Mutations in a minibinder against the flavin prenyltransferase UbiX

The target is the bacterial flavin prenyltransferase UbiX.

Target sequence: MHVMPQPQTQTRRVIVAITGASGSIYGIRLLELMRPLPDVETHLILSRSGRLTLSAEYDGSVADVEALADVVHAVGNIGAPPSSGSFQMHGMLIAPCSVRTASNIAYGNTGELISRAADVMLKERRGLVIAIRETPLHSGHLETLSKLSQLGAVIFPPVPSFYHRPQTLNDIVDQTCMRMLDQIDIAVQAAPRWGEAGGVRAIGGPEMD

Starting binder sequence: SNDPDDPENAAFIRELLRKFMRLVEELGEIPLEELADFVLDALERRGITSEDFQIRVFKEFVKAYEAEQARR

Folding the sequences together gives this model.
Amino acid sequence: MHVMPQPQTQTRRVIVAITGASGSIYGIRLLELMRPLPDVETHLILSRSGRLTLSAEYDGSVADVEALADVVHAVGNIGAPPSSGSFQMHGMLIAPCSVRTASNIAYGNTGELISRAADVMLKERRGLVIAIRETPLHSGHLETLSKLSQLGAVIFPPVPSFYHRPQTLNDIVDQTCMRMLDQIDIAVQAAPRWGEAGGVRAIGGPEMD
Amino acid sequence: SNDPDDPENAAFIRELLRKFMRLVEELGEIPLEELADFVLDALERRGITSEDFQIRVFKEFVKAYEAEQARR
């Protein structure tokens, strides 16, 4: 049994995919940040390797992460609703995205649900955010990322910003996830924006107008 | 079988770890995703499909890998 949908009206479906690259914390945090949003329904897809790498990086269980999402789809279930353009998806975030998954999407290798769903986002001209996690990058990786950008994906390496003066790793993760969600027009208050939370007008920090 | 207490599984996993550590010696650094693929492919070919069992083996391999990298 999947986590039951929230009882609130949910009009925007968002896919969060977690692949086997380091950085499962980003996908987990995206789910957490969207959970209280009454107009968002989250759909989680974990890659085969992502289930293992998540277990090495996260203190809770894979089941605990699945419980954060409204709907969970098995990565092998090609027939699941995210594989169809007629199933209205608002956007998709792949966080973290391995170079293998990026390559699969860029070159049309859609043999599993993450790459299939991403392909649907591209052809339907819906938001696709690729939080690529690979460093350093060689020219082949850059060509792959360039192709994805030309197809309309947002290439979003999860590099930290420091203008908001983060004090913890969680501060960095929160700000990064907030900015990823901005790419699909989902505003969350995960980090200071223009005079929010604390009322501080820090040098290099966002200020509310 | 999916029995983590089966001696045949224990022997298989020990030998798999030896093979993996020889590969690490030759290649040096291996991305975490490739380590996960190596473990998953080997365990599934053997019929070890229990996720809890697979995760336990993977964590053992990660620990051995990290210990070896710390010596370099």

Every structure and binding outcome described here is computed, and none is measured.

1. Introduced into the starting binder, Glu33Lys and Leu40Ile give a predicted affinity that is severely compromised. Both sit in helix 2. Glu33 originally forms a salt bridge with the target's Arg100 and hydrogen-bonds to Ser49, Ser98 and the Gly20 backbone, while Leu40 rests against the target's Arg48 and Leu52. The variant cannot be placed reliably, so its contacts are unknown. A positive lysine facing Arg100 is a plausible cause, although isoleucine may contribute.

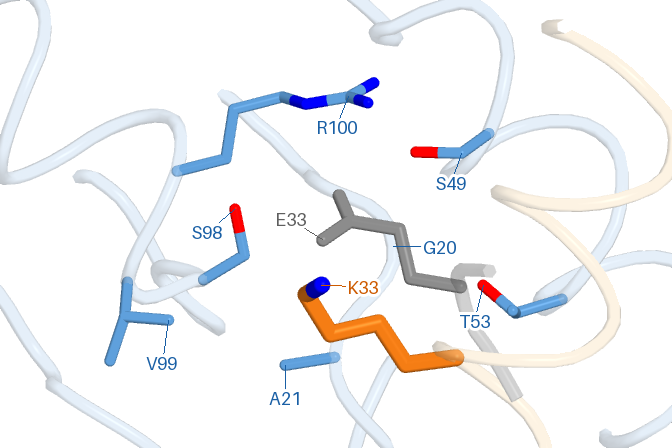
Glu33Lys near the target's Gly20, Ser49, Ser98 and Arg100, with the old side chain gray, the new one orange and target residues blue. Dashes in these pictures mark polar contacts in a single prediction; the description keeps to bonds found in a majority of the models.

2. Computed against the running best, Leu40Val with Ile55Val is strongly negative for binding. Leu40 covers the target's Arg48 and Leu52, and Ile55, in helix 3, lies against the target's Ser55. Again no dependable bound structure emerges. Each valine is a carbon smaller than the residue it replaces, so the pair may leave the interface underfilled. The starting design remains the running best.

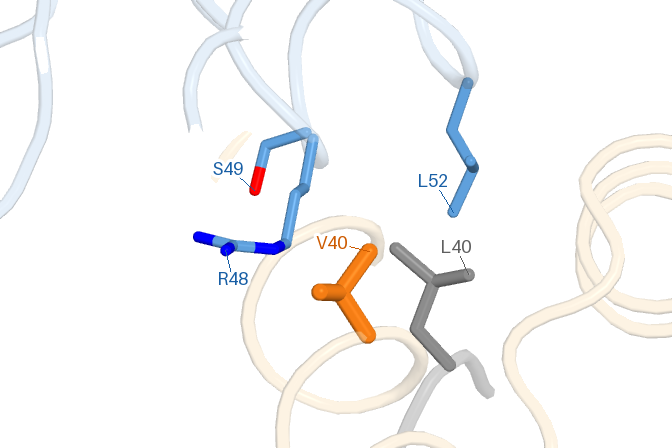
Leu40Val with the target's Arg48, Ser49 and Leu52.

3. With Leu27Glu and Glu66Gln in place, the binder is predicted to outbind the running best. Neither position 27 in helix 1 nor position 66 in helix 3 makes lasting contact with the target, before or after. The one interface change is that Glu33 loses its hydrogen bond to the target's Gly20 backbone, so the contacts do not explain the gain. Both mutations are carried forward.

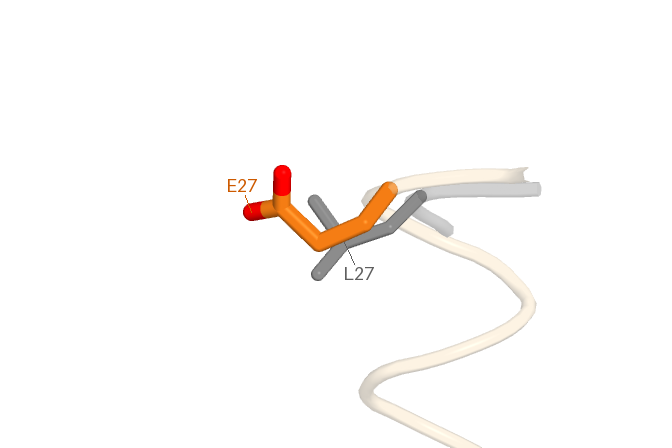
Leu27Glu, with no target residue near enough to be drawn.

4. The Asp41Glu variant shows essentially unchanged predicted binding to the target. Asp41, in helix 2, forms a salt bridge with the target's Arg48, whereas the longer glutamate keeps the charge but finds no regular partner. This particular bridge therefore seems dispensable, perhaps because the binder's Glu44 also pairs with Arg48. The running best keeps Asp41.

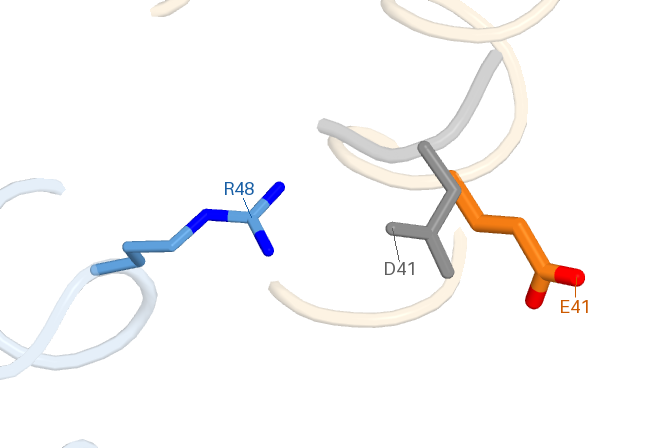
Asp41Glu with the target's Arg48.

5. Here is the computed call for Ala36Gly with Lys59Glu: binding is sharply down. Ala36, in helix 2, fits against the target's Ser49 and Leu52, and Lys59, in helix 3, leans on the target's Ser55. The variant's position on the target is too uncertain to assign contacts. Glycine removes a methyl group from the interface and tends to loosen helices, while glutamate reverses a charge. Either could be responsible, and neither is kept.

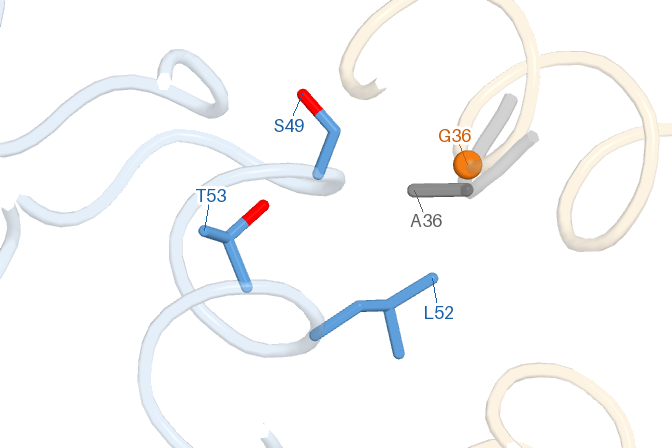
Ala36Gly with the target's Ser49, Leu52 and Thr53.

6. In the Val62Leu variant, the binder's predicted hold on the target is stronger. The binder's Val62, in helix 3, has no persistent target contact, but leucine reaches far enough to graze the target's Ala56. Meanwhile, Ile55 loses contact with the target's Ser55. The gain belongs to this single mutation and may reflect a little extra nonpolar contact, or leucine's greater preference for helices. Leu62 joins the running best.

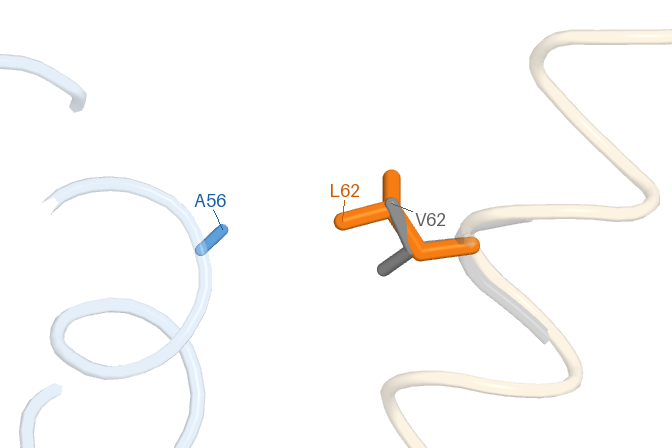
Val62Leu in the binder with the target's Ala56.

7. Introduced together, Lys59His and Leu62Phe lower the predicted affinity. Histidine gives up the contact that Lys59 makes with the target's Ser55, while phenylalanine presses more fully against the target's Ala56 than leucine does. More contact at position 62 is thus no guarantee of a better design. The lost lysine contact may outweigh it, or the ring may itself be a poor fit. Lys59 and Leu62 stay.

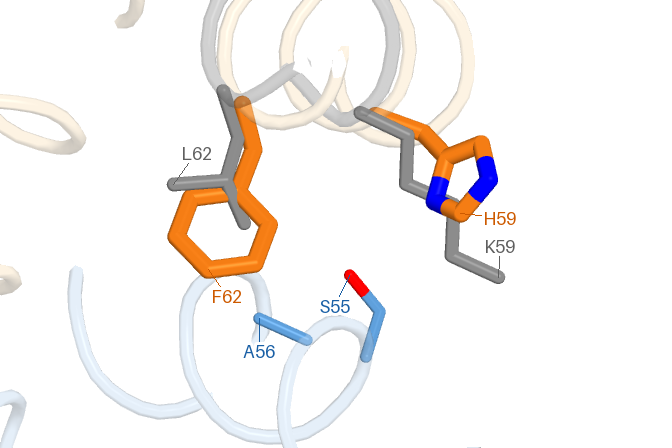
Lys59His and Leu62Phe with the target's Ser55 and Ala56.

8. Computed against the running best, Ala42Gly with Arg45Glu is positive for binding. Both positions are in helix 2, and neither engages the target consistently in either form, so direct contacts offer no explanation. One possibility is electrostatic: replacing arginine with glutamate makes this helix more negative, which could suit the target's Arg48 and Arg100. The effect of glycine cannot be separated from this, and both mutations are carried forward.

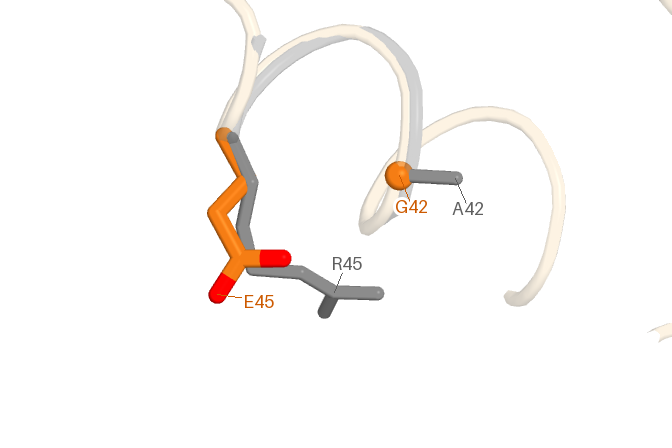
Ala42Gly and Arg45Glu, with no target residue close enough to appear.

9. With Glu44Gln and Ile55Phe in place, the binder is predicted to fall far short of the running best. Neutral glutamine loses the salt bridge from Glu44 to the target's Arg48. Ile55 now lies against the target's Leu52, and phenylalanine extends that contact to Arg51 and Ser55. Glu33's hydrogen bond to the target's Gly20, present again in the running best, disappears. The missing charge may be costly, or the large ring may shift the binder's seating.

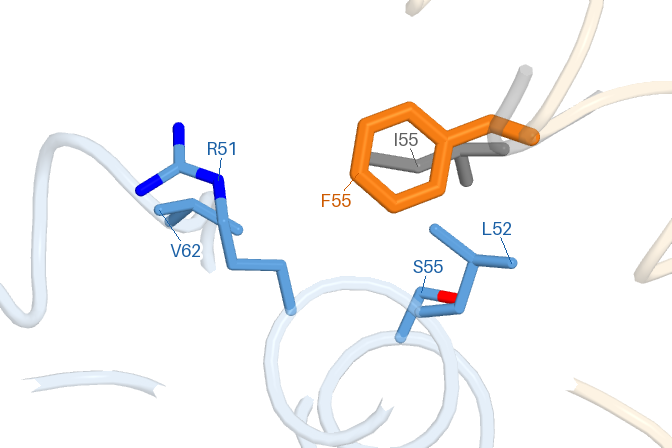
Ile55Phe with the target's Arg51, Leu52, Ser55 and Val62.

10. The variant carrying Asp37Ser and Phe58Met shows greatly reduced predicted binding. Asp37, in helix 2, forms a salt bridge with the target's Arg100, whereas serine only brushes Arg100 and Ser49. In helix 3, methionine retains Phe58's contacts with the target's Leu52 and Thr53. Elsewhere, the binder's Leu32 and Val39 gain contacts, but the Glu33 bond to Gly20 and the Asp41 bridge to Arg48 are lost. Removing an acid beside Arg100 is a likely cost, though flexible methionine may also fill space less well than a ring.

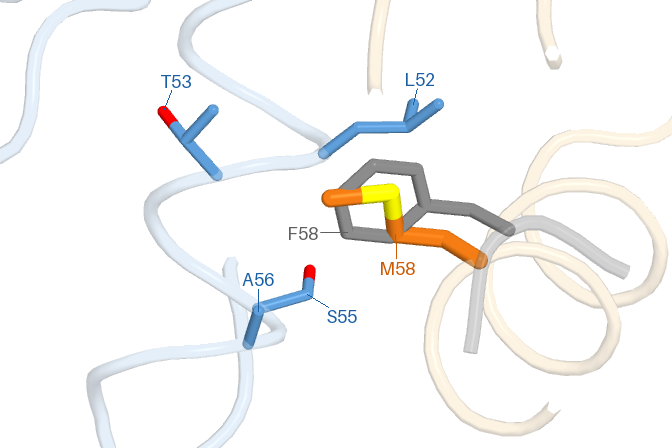
Phe58Met with the target's Leu52, Thr53, Ser55 and Ala56.

11. For Glu51Ile with Lys59Asn, the computed call is that binding is down. Glu51, in helix 3, forms a salt bridge with the target's Arg51, while isoleucine makes only glancing contact with Arg51 and Leu52. Asn59 hydrogen-bonds to the target's Ser55, where lysine simply rests against it. A reasonable reading is that the new hydrogen bond does not repay the lost charge pair, although the mutations are not tested separately.

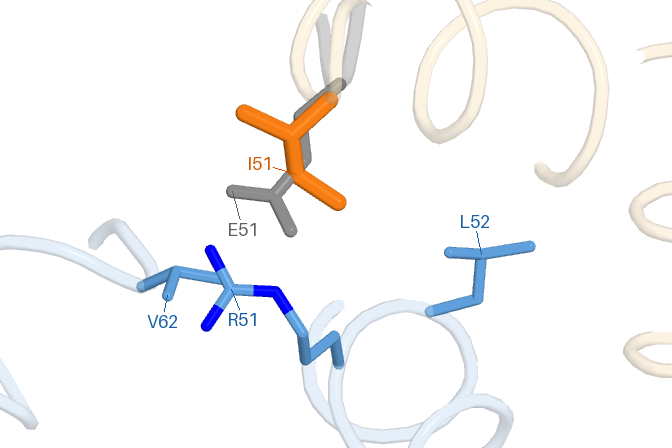
Glu51Ile with the target's Arg51, Leu52 and Val62.

12. In the variant with Glu33Ser and Leu40Asn, the predicted hold on the target is weaker. Serine loses Glu33's hydrogen bonds and its bridge to Arg100, and merely skims the target's Gly20, Ala21 and Glu134. Asn40 keeps contact with the target's Arg48 but not Leu52. The binder's Asp41 bridge and the contact between Ile55 and Leu52 also go. Asp37 gains a hydrogen bond to the target's Ser49 and closer contact with Arg100, which may cushion the loss.

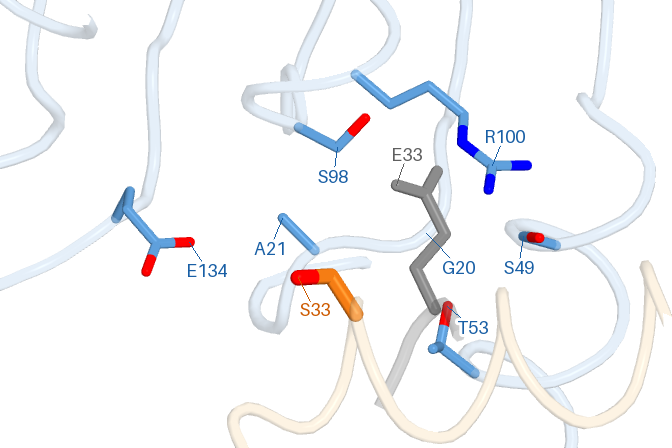
Glu33Ser with target residues including Gly20, Ala21, Arg100 and Glu134.

13. Introduced into the binder, Glu33Gln and Phe58Tyr leave the predicted affinity badly compromised. Glutamine still lies against the target's Gly20, Ser98 and Arg100, but without glutamate's salt bridge or hydrogen bonds. Tyrosine keeps the contacts with the target's Leu52 and Thr53 and adds Ala56, while the binder's Asp41 bridge is lost. This suggests that shape alone is insufficient at position 33. However, the drop is larger than in the serine variant, so tyrosine's hydroxyl on a largely nonpolar patch may share the blame.

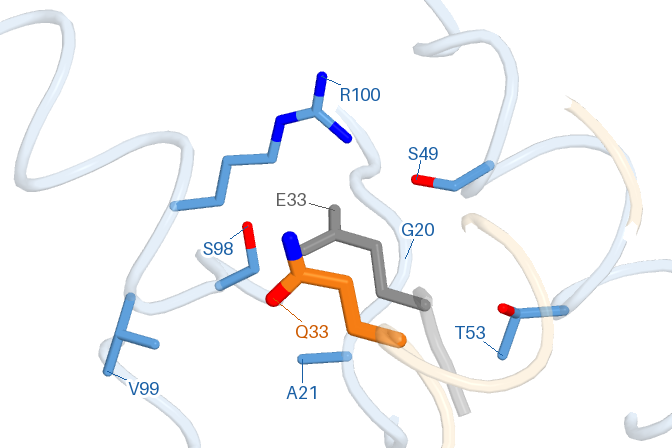
Glu33Gln with target residues including Gly20, Ser49, Ser98 and Arg100.

14. Computed against the running best, Leu32Lys with Asp37Glu is strongly negative for binding. Lysine, in helix 2, touches the target's Thr53 just as Leu32 does. Glu37 keeps the bridge to the target's Arg100, adds one to Arg48 and contacts Ser49, while Glu33 loses its bond to Gly20 and Ile55 moves from the target's Leu52 to Ser55. The added salt bridge does not rescue the design. Lysine may be costly to bury, or the longer acid may displace the helix.

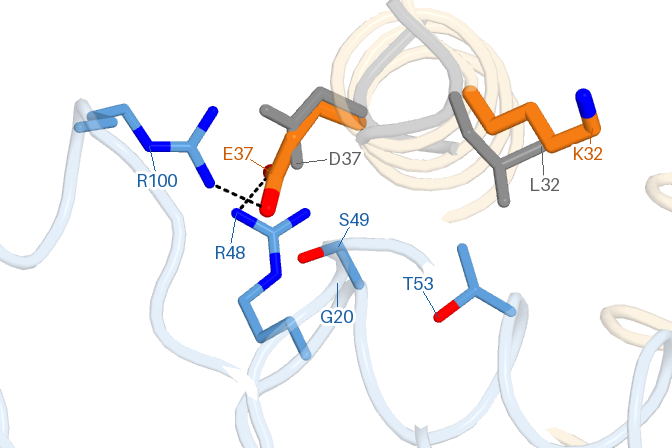
Asp37Glu and Leu32Lys with the target's Gly20, Arg48, Ser49, Thr53 and Arg100.

15. With Leu40Phe and Asp52Ala in place, the binder is expected to underperform the running best by a wide margin. Phe40 meets the target's Arg48 but loses Leu52, as does the binder's Ile55. Arg48 also gains Asp37 as a partner and loses Glu44. The binder's position 52, in helix 3, has no sustained target contact either way. Disturbed packing around the target's Leu52 is a plausible cause, though an indirect effect of alanine remains possible.

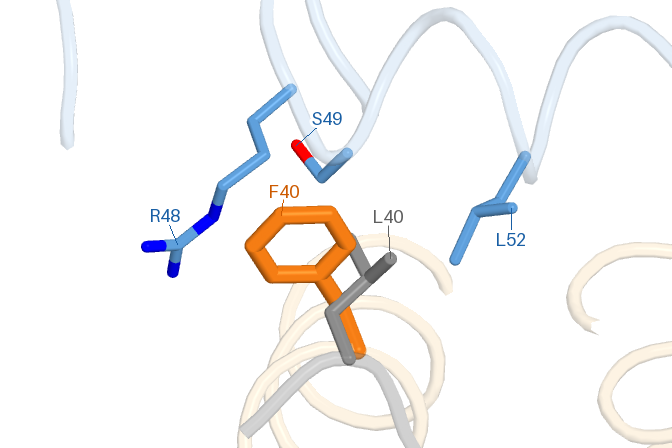
Leu40Phe with the target's Arg48, Ser49 and Leu52.

16. The variant with Asp41Glu and Phe58Arg shows much poorer predicted binding, and no reliable complex is obtained. In the running best, Asp41 pairs with the target's Arg48 and Phe58 covers the target's Leu52 and Thr53. Because Asp41Glu alone is neutral in variant 4, albeit in an earlier background, suspicion falls on Phe58Arg. It probably forces a positive charge onto a largely nonpolar patch of an arginine-rich surface.

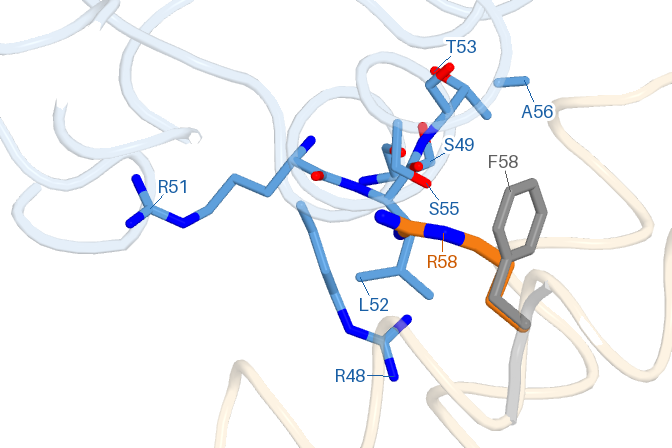
Phe58Arg, overlaid on the earlier design's pose, with target residues including Leu52, Thr53 and Ala56.

The best design overall is variant 8, which carries Leu27Glu, Ala42Gly, Arg45Glu, Val62Leu and Glu66Gln. It is predicted to bind far better than the starting design, and its interface is modelled with confidence.

Final binder sequence: SNDPDDPENAAFIRELLRKFMRLVEEEGEIPLEELADFVLDGLEERGITSEDFQIRVFKEFLKAYQAEQARR

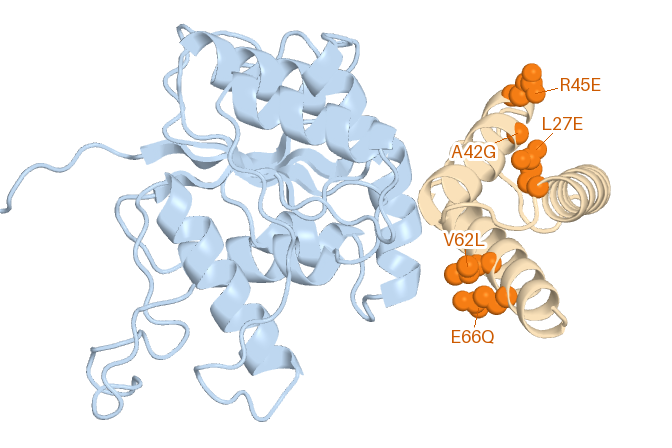
The whole final complex, with the target pale blue, the binder pale orange and side chains that differ from the start as orange spheres.

The predictions favor a binder that meets this target's arginines with acids and covers its Leu52 and Thr53 with nonpolar side chains. Since most mutations come in pairs, preferences at single positions remain inferences. Among the acids, Glu33 bridges to the target's Arg100 and hydrogen-bonds to Gly20, Ser49 and Ser98. Asp37 also engages Arg100, Glu44 and the more tolerant Asp41 engage Arg48, and Glu51 engages Arg51.

For packing, the predictions favor small Ala36, aliphatic Leu40 and Ile55, and aromatic Phe58 around the target's Leu52, with Leu32 beside Thr53 and Lys59 beside Ser55. Leucine is preferred to valine at the binder's position 62, at the edge of the interface. The other retained mutations make no lasting target contact, so positions outside the interface also deserve attention.

The predictions argue against neutralizing or reversing the interface acids, placing positive charges at positions 32 or 58, and changing the size or shape of the side chains around the target's Leu52. An added contact is not enough reason to keep a mutation if it comes with the loss of these established interactions.